Single-residue variants of a nanobody designed against archaemetzincin

Target, archaemetzincin from Thermococcus kodakarensis: MRVILIVPIGYIPEWLIKDVAEFVDSYYSRRGVSVKAGDSLSESLFLSAYHPFRRQFLGGAFLPTLSEIGRRAGALATVGITKVDLYEKGMNFVFGVASEKLRSAVVSIHRLRPEFYGRPSNDELLIERTVKEVMHELGHVFGLSHCPNVRCVMHFSNSVDDTDIKLPYYCPNCERKLLRNLEVVL

Starting binder, a 123-residue nanobody (VHH): QVQLQESGGGLVQPGGSLRLSCAASGFISSIAALNWVRQAPGEGREWVSSIPWANGETYYADSVKGRFTIARDNVKNTLYLLMDSLKSDDTAVYYCARTSAFAGGRLSRIKSWGQGTQVTVSS

Predicted structure:
Amino acid sequence: MRVILIVPIGYIPEWLIKDVAEFVDSYYSRRGVSVKAGDSLSESLFLSAYHPFRRQFLGGAFLPTLSEIGRRAGALATVGITKVDLYEKGMNFVFGVASEKLRSAVVSIHRLRPEFYGRPSNDELLIERTVKEVMHELGHVFGLSHCPNVRCVMHFSNSVDDTDIKLPYYCPNCERKLLRNLEVVL
Amino acid sequence: QVQLQESGGGLVQPGGSLRLSCAASGFISSIAALNWVRQAPGEGREWVSSIPWANGETYYADSVKGRFTIARDNVKNTLYLLMDSLKSDDTAVYYCARTSAFAGGRLSRIKSWGQGTQVTVSS
């Protein structure tokens, strides 16, 4: 069975990785793809992506290393999870970045944490938000575009409020496309 | 947080049917699953069935497949277990339970429990 790796970058709580990987596996394993946690990577591997004036890391710069990790493990795709804040060209921040070509993605929990917004810590909400972002970026890895349906996990999130509105699942149209794309690559 | 209350238990003859309900009050996370778990007299708790709250895919223990049906009503925030072809081995207290995500029937992953409702299958 082909595998998706969920890879912690730097310190990420084990309970978060475990719960995120279990949810994503519950979806993909019924569709022929298992999901498991990979070994943690050091944040130091990505220091060249740091922009000191922004105090953010370029999200796209994570993808080549994650792609190589996945290739060496024989993984179908690799998703990194980082606590550092990310940006991309033309964006003040992003929750994640994906490449279909590289079969890799990175998700940041930095702005998914309630504490970022001045709210008390909430582990269940952090898990929920992280699951949604991982499912979203995997959609891109497998060839899906953004969806206009605000309840679809492929809907673009301008803010964490958009993430909280959408479901952690692909709408019927996006799911049909996902399944077709999975059949081609499996 | 989420409070769970079961109802619909009772006494039924072998081969009979029964429908359990579980009213959930409070917010159910979009990644949560609701579960039915039972405990027969003198035994440990046994996972019966699960349904991820948002997508509705259903999961069953082998011991109940084909006889039990799990369903949910997101408008009423209610979980159901329709039990057909009941046997004496189905006698148990039935609990509604929440996991933060679907966990493949792992009881250690349960975050909250209802109080239970008694089902007795007796000739």

Numbering is sequential along each chain and follows no antibody scheme. All structures and binding outcomes here are computed, not measured.

The target site is mostly helical. It combines acidic residues (D19, E22, E124, E128), a hydrophobic surface (F23, I127, V131 and loop residues P168 and Y169) and basic residues such as K18 and R30. In the starting binder, CDR1 contacts target E128 and the hydrophobic surface, CDR2 meets target Y169 and R30, and CDR3 pairs arginines with target D19, E22 and E124. Each variant is made from, and compared with, the current lead, which is initially the starting binder.

(1) E57F replaces a CDR2 glutamate that lies against target R30 and forms salt bridges with R30 and R31. The predicted effect on binding is probably negative, and the edit is dropped. F57 only grazes R30. The likely cost is the loss of charge pairing, for which the ring offers little in return.

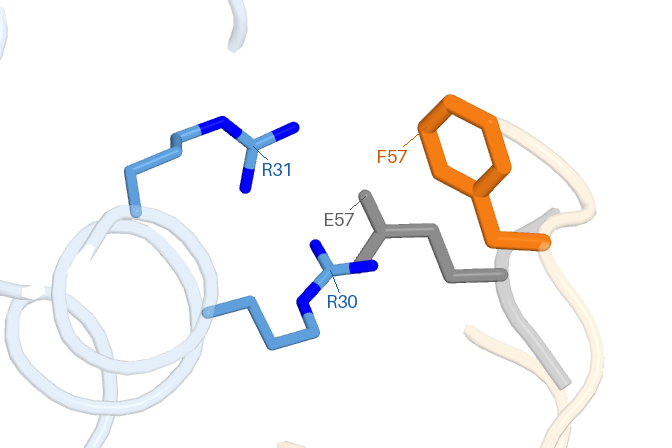
E57F beside target R30 and R31, with the old side chain gray, the new one orange and target residues blue. These views use one predicted model apiece and draw its polar contacts as dashes; the text goes by what most predictions agree on, which may be fewer bonds.

(2) E57Y exchanges the same glutamate, the partner of target R30 and R31, for tyrosine. The model indicates probably impaired binding, so E57 stays. Y57 rests against R30, and binder S30 gains a hydrogen bond to target K132. As with phenylalanine, both salt bridges disappear, and the remaining contact apparently does not compensate.

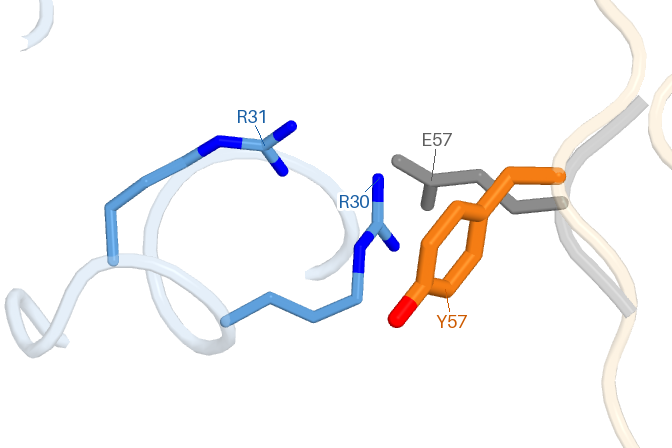
E57Y with target R30 and R31.

(3) S30W alters a CDR1 serine that hydrogen-bonds to target E128 through both backbone and side chain, and touches P168. Following this edit, the complex is predicted to be far less stable, and S30 is retained. No reliable pose emerges, so new contacts cannot be assigned. Tryptophan plausibly is too large for this closely fitted polar position.

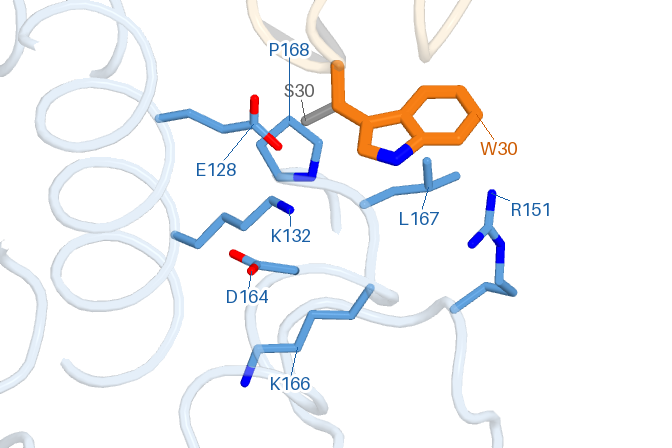
S30W among target residues including E128, K132 and P168.

(4) P52K replaces a CDR2 proline that has only marginal contact with target Y169. The bottom line is slightly improved predicted binding, and this variant becomes the current lead. K52 forms a hydrogen bond to target S26. The longer, flexible side chain may help by reaching surface that proline cannot.

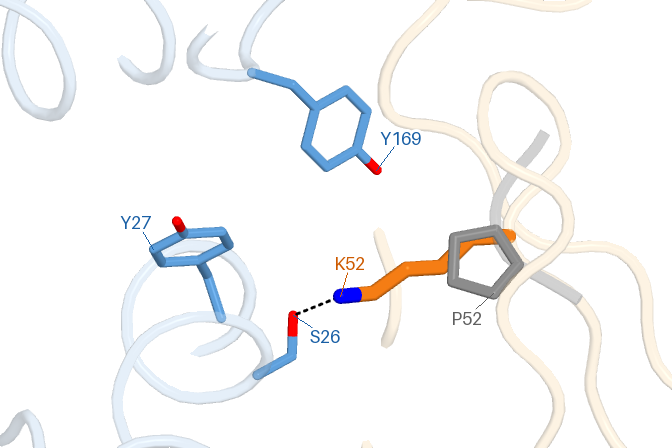
P52K with target S26, Y27 and Y169.

(5) N55I changes a CDR2 asparagine lying against target Y169. The computed binding verdict is favorable, and the edit joins K52 in the current lead. I55 also contacts Y169, and its branched nonpolar side chain probably suits the aromatic ring better than an amide. Binder K52 trades its S26 hydrogen bond for contact with Y169, while CDR1 loses two links, from S29 to target E128 and from I31 to target I127.

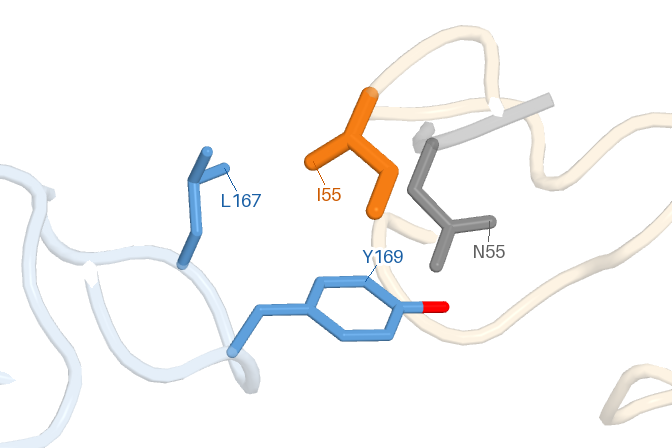
N55I with target L167 and Y169.

(6) S100L enlarges a CDR3 serine that only skims target D19, E22 and F23. If leucine is introduced, binding is expected to improve, and the edit is carried forward. L100 packs against target E124, and both CDR1 links lost in variant 5 return. The larger, uncharged side chain may fill space that serine leaves open and help seat CDR1.

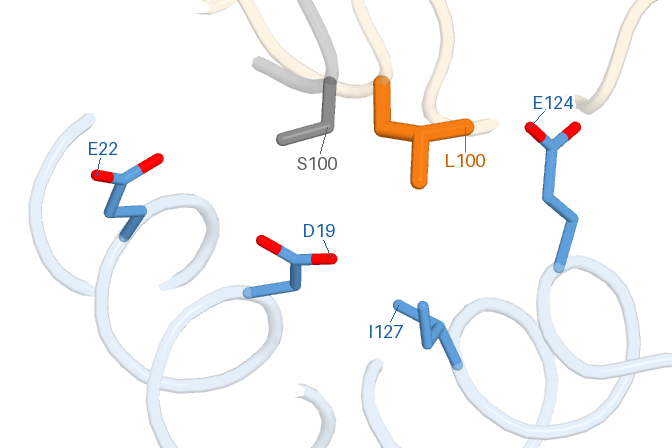
S100L with target D19, E22, E124 and I127.

(7) S29Y replaces a CDR1 serine hydrogen-bonded to target E128. The modelled effect on binding is negative, and the current lead stands. Y29 finds no consistent partner, binder S30 loses its backbone bond to E128, and binder I31 loses target I127 and V131. The bulky ring seems to disturb its neighbors in the loop.

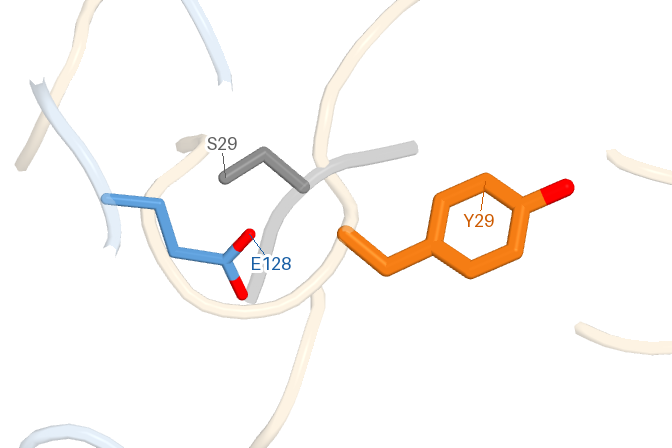
S29Y with target E128.

(8) I31N puts a polar amide in place of the CDR1 isoleucine that contacts target F23, I127, E128, V131 and P168. The model indicates impaired binding, so I31 is kept. Of these partners, N31 retains only F23, and binder S29 and S30 also lose contacts. This largely nonpolar surface appears to need a hydrophobic side chain.

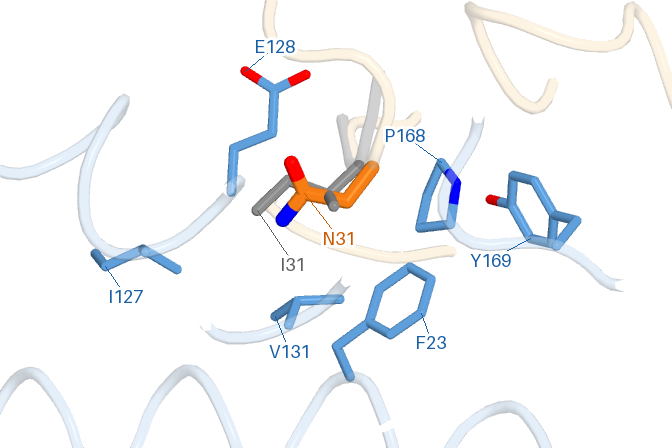
I31N among target residues including F23, I127, V131 and P168.

(9) L100H replaces the CDR3 leucine resting on target E124. Following this edit, the complex is predicted to be about equally stable, and L100 remains. H100 hydrogen-bonds to target D19 instead, and the backbone of binder F102 bonds to target S26. These gains may offset the loss of the S29 bond to target E128 and the I31 contact with target I127.

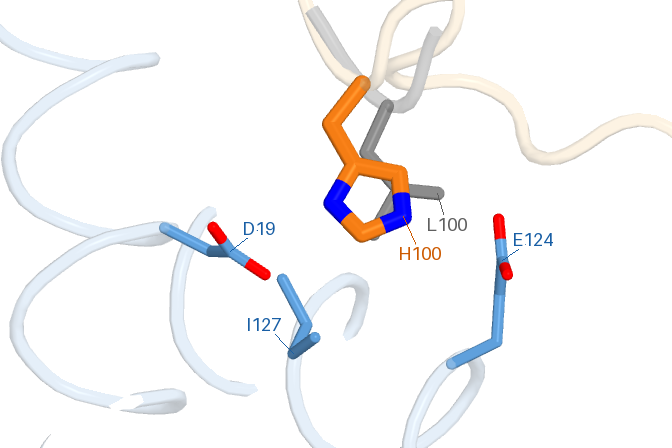
L100H with target D19, E124 and I127.

(10) I55M swaps the CDR2 isoleucine on target Y169 for an unbranched hydrophobic residue. The net prediction is poorer binding, and I55 stays. M55 still touches Y169, and binder R109 loses its packing against target E22, so the contacts explain little. Isoleucine's advantage over both asparagine and methionine suggests that shape matters alongside hydrophobicity.

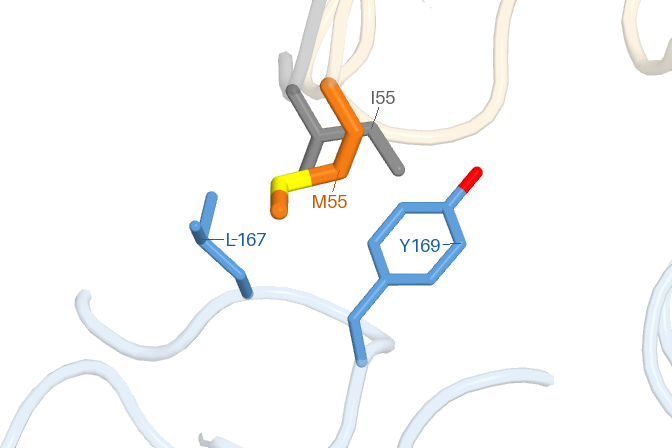
I55M with target L167 and Y169.

(11) E57D shortens the CDR2 glutamate, which in the current lead only brushes target R30. The computed binding verdict is neutral, and the edit is not adopted. D57 is similarly peripheral, while binder L100 gains contact with target I127. Together with the aromatic variants, this hints that negative charge matters more here than length.

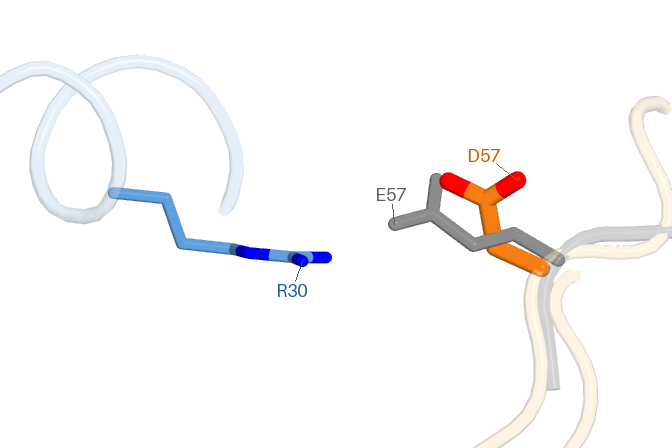
E57D with target R30.

(12) R109K changes a CDR3 arginine that forms salt bridges with target D19 and E22, close to the like-charged K18. With lysine introduced, essentially no change in binding is expected, and R109 stays. K109 keeps the E22 bridge and remains near K18, but loses D19. That loss may be tolerated because binder K111 also pairs with D19.

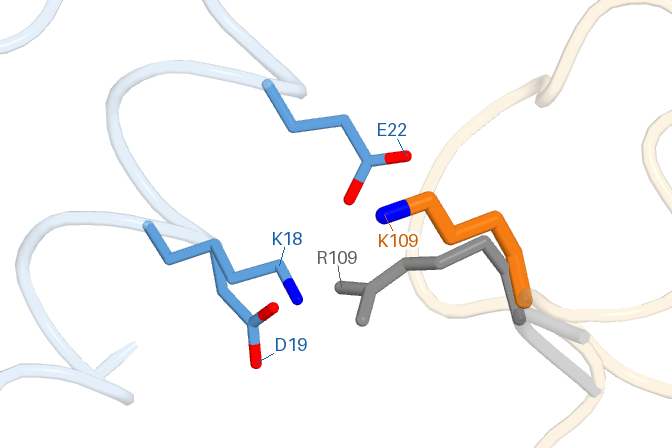
R109K with target K18, D19 and E22.

(13) Y59Q replaces a CDR2 tyrosine that hydrogen-bonds to target R30 in the starting binder but scarcely reaches it in the current lead. The predicted effect on binding is probably negative, and Y59 is retained. Q59 makes equally faint contact, while binder S29, L100 and A101 lose their links to target E128, E124 and F23, respectively. Any cost therefore seems indirect.

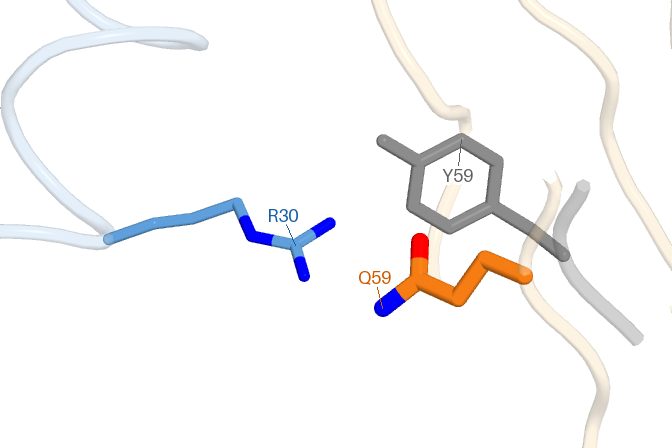
Y59Q with target R30.

(14) K111H exchanges a CDR3 lysine that forms a salt bridge with target D19. The model indicates largely unaltered binding, and the current lead stands. H111 hydrogen-bonds to target D19 and E124, while binder R109 loses its hold on target E22. One set of polar interactions appears to substitute for another.

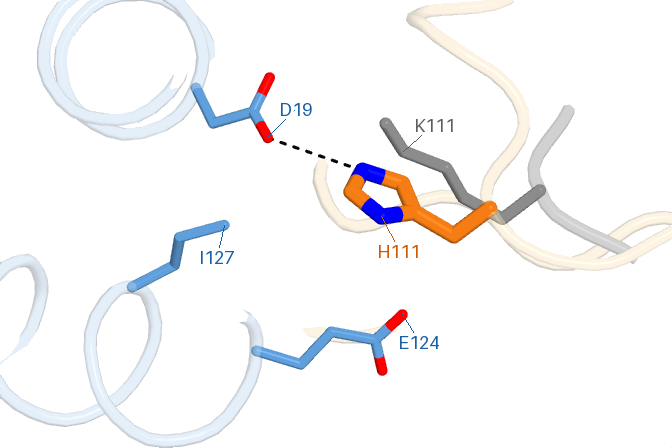
K111H with target D19, E124 and I127.

(15) L100R places a positive charge where the CDR3 leucine meets target E124. Following this edit, the modelled complex is less stable, so L100 is kept. R100 forms salt bridges with target D19 and E124 and touches I127. However, binder R98 loses its own E124 bridge, and S29 and I31 each lose a contact. The new arginine probably competes for partners that are already engaged.

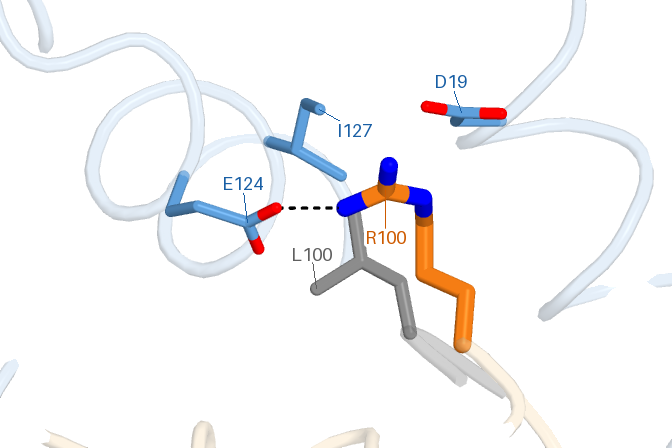
L100R with target D19, E124 and I127.

(16) R98N removes the CDR3 arginine paired with target E124. The bottom line is poorer predicted binding, and the edit is dropped. N98 has no persistent target contact, binder L100 shifts from E124 to target D19 and F23, and CDR1 again loses contacts. A short, neutral amide presumably lacks both the reach and the charge to hold E124.

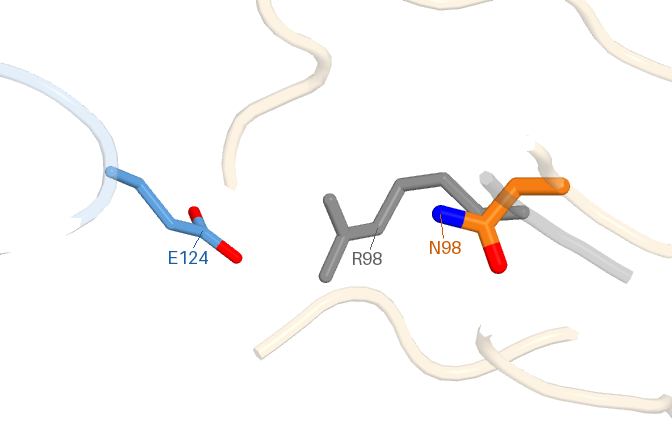
R98N with target E124.

(17) R106M neutralizes a CDR3 arginine that forms a salt bridge with target E22. The computed binding verdict is neutral, and R106 remains. M106 makes no lasting contact with the target, while binder L100 gains target I127. This bridge appears dispensable, perhaps because binder R109 also engages E22.

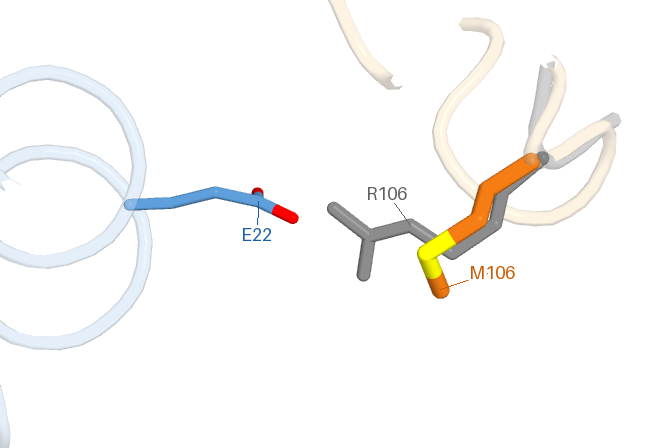
R106M with target E22.

(18) Y59A truncates the CDR2 tyrosine that lightly touches target R30. If alanine is introduced, binding is expected to be impaired, so Y59 stays. A59 has no regular target contact, and binder S29, L100 and A101 lose the same links as with glutamine. Direct contacts do not account for the result; the ring may instead support the arrangement of the binding loops.

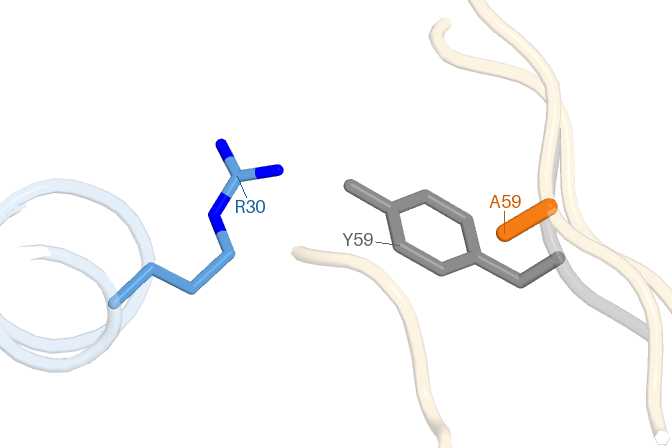
Y59A with target R30.

The best design overall is variant 6, which carries P52K, N55I and S100L. It is predicted to bind far better than the starting binder, and its interface is modelled with confidence.

Final sequence: QVQLQESGGGLVQPGGSLRLSCAASGFISSIAALNWVRQAPGEGREWVSSIKWAIGETYYADSVKGRFTIARDNVKNTLYLLMDSLKSDDTAVYYCARTLAFAGGRLSRIKSWGQGTQVTVSS

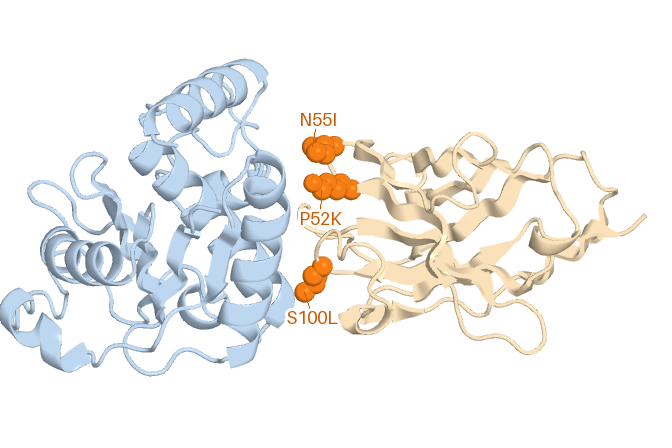
The whole final complex, with the target pale blue, the binder pale orange and side chains that differ from the start as orange spheres.

For this target, the predictions favor a CDR1 with small hydrogen-bonding residues at 29 and 30 facing target E128, and a hydrophobic isoleucine at 31 against target F23, I127, V131 and P168. In CDR2 they favor branched, nonpolar I55 on target Y169, with a slight benefit from K52. They also support keeping Y59 and probably an acidic residue at 57, although neither makes much direct contact in the final complex.

In CDR3, the predictions favor R98 paired with target E124, and a sizeable uncharged residue at 100, where leucine and histidine fare about equally. Binder positions 106, 109 and 111, facing target D19 and E22, each tolerate the single edit tried. The changes the predictions disfavor are bulky aromatics at 29 or 30, a polar amide at 31, methionine at 55, removal of the ring at 59, loss of R98 and a competing arginine at 100. Even on this acidic surface, an added salt bridge does not ensure better predicted binding.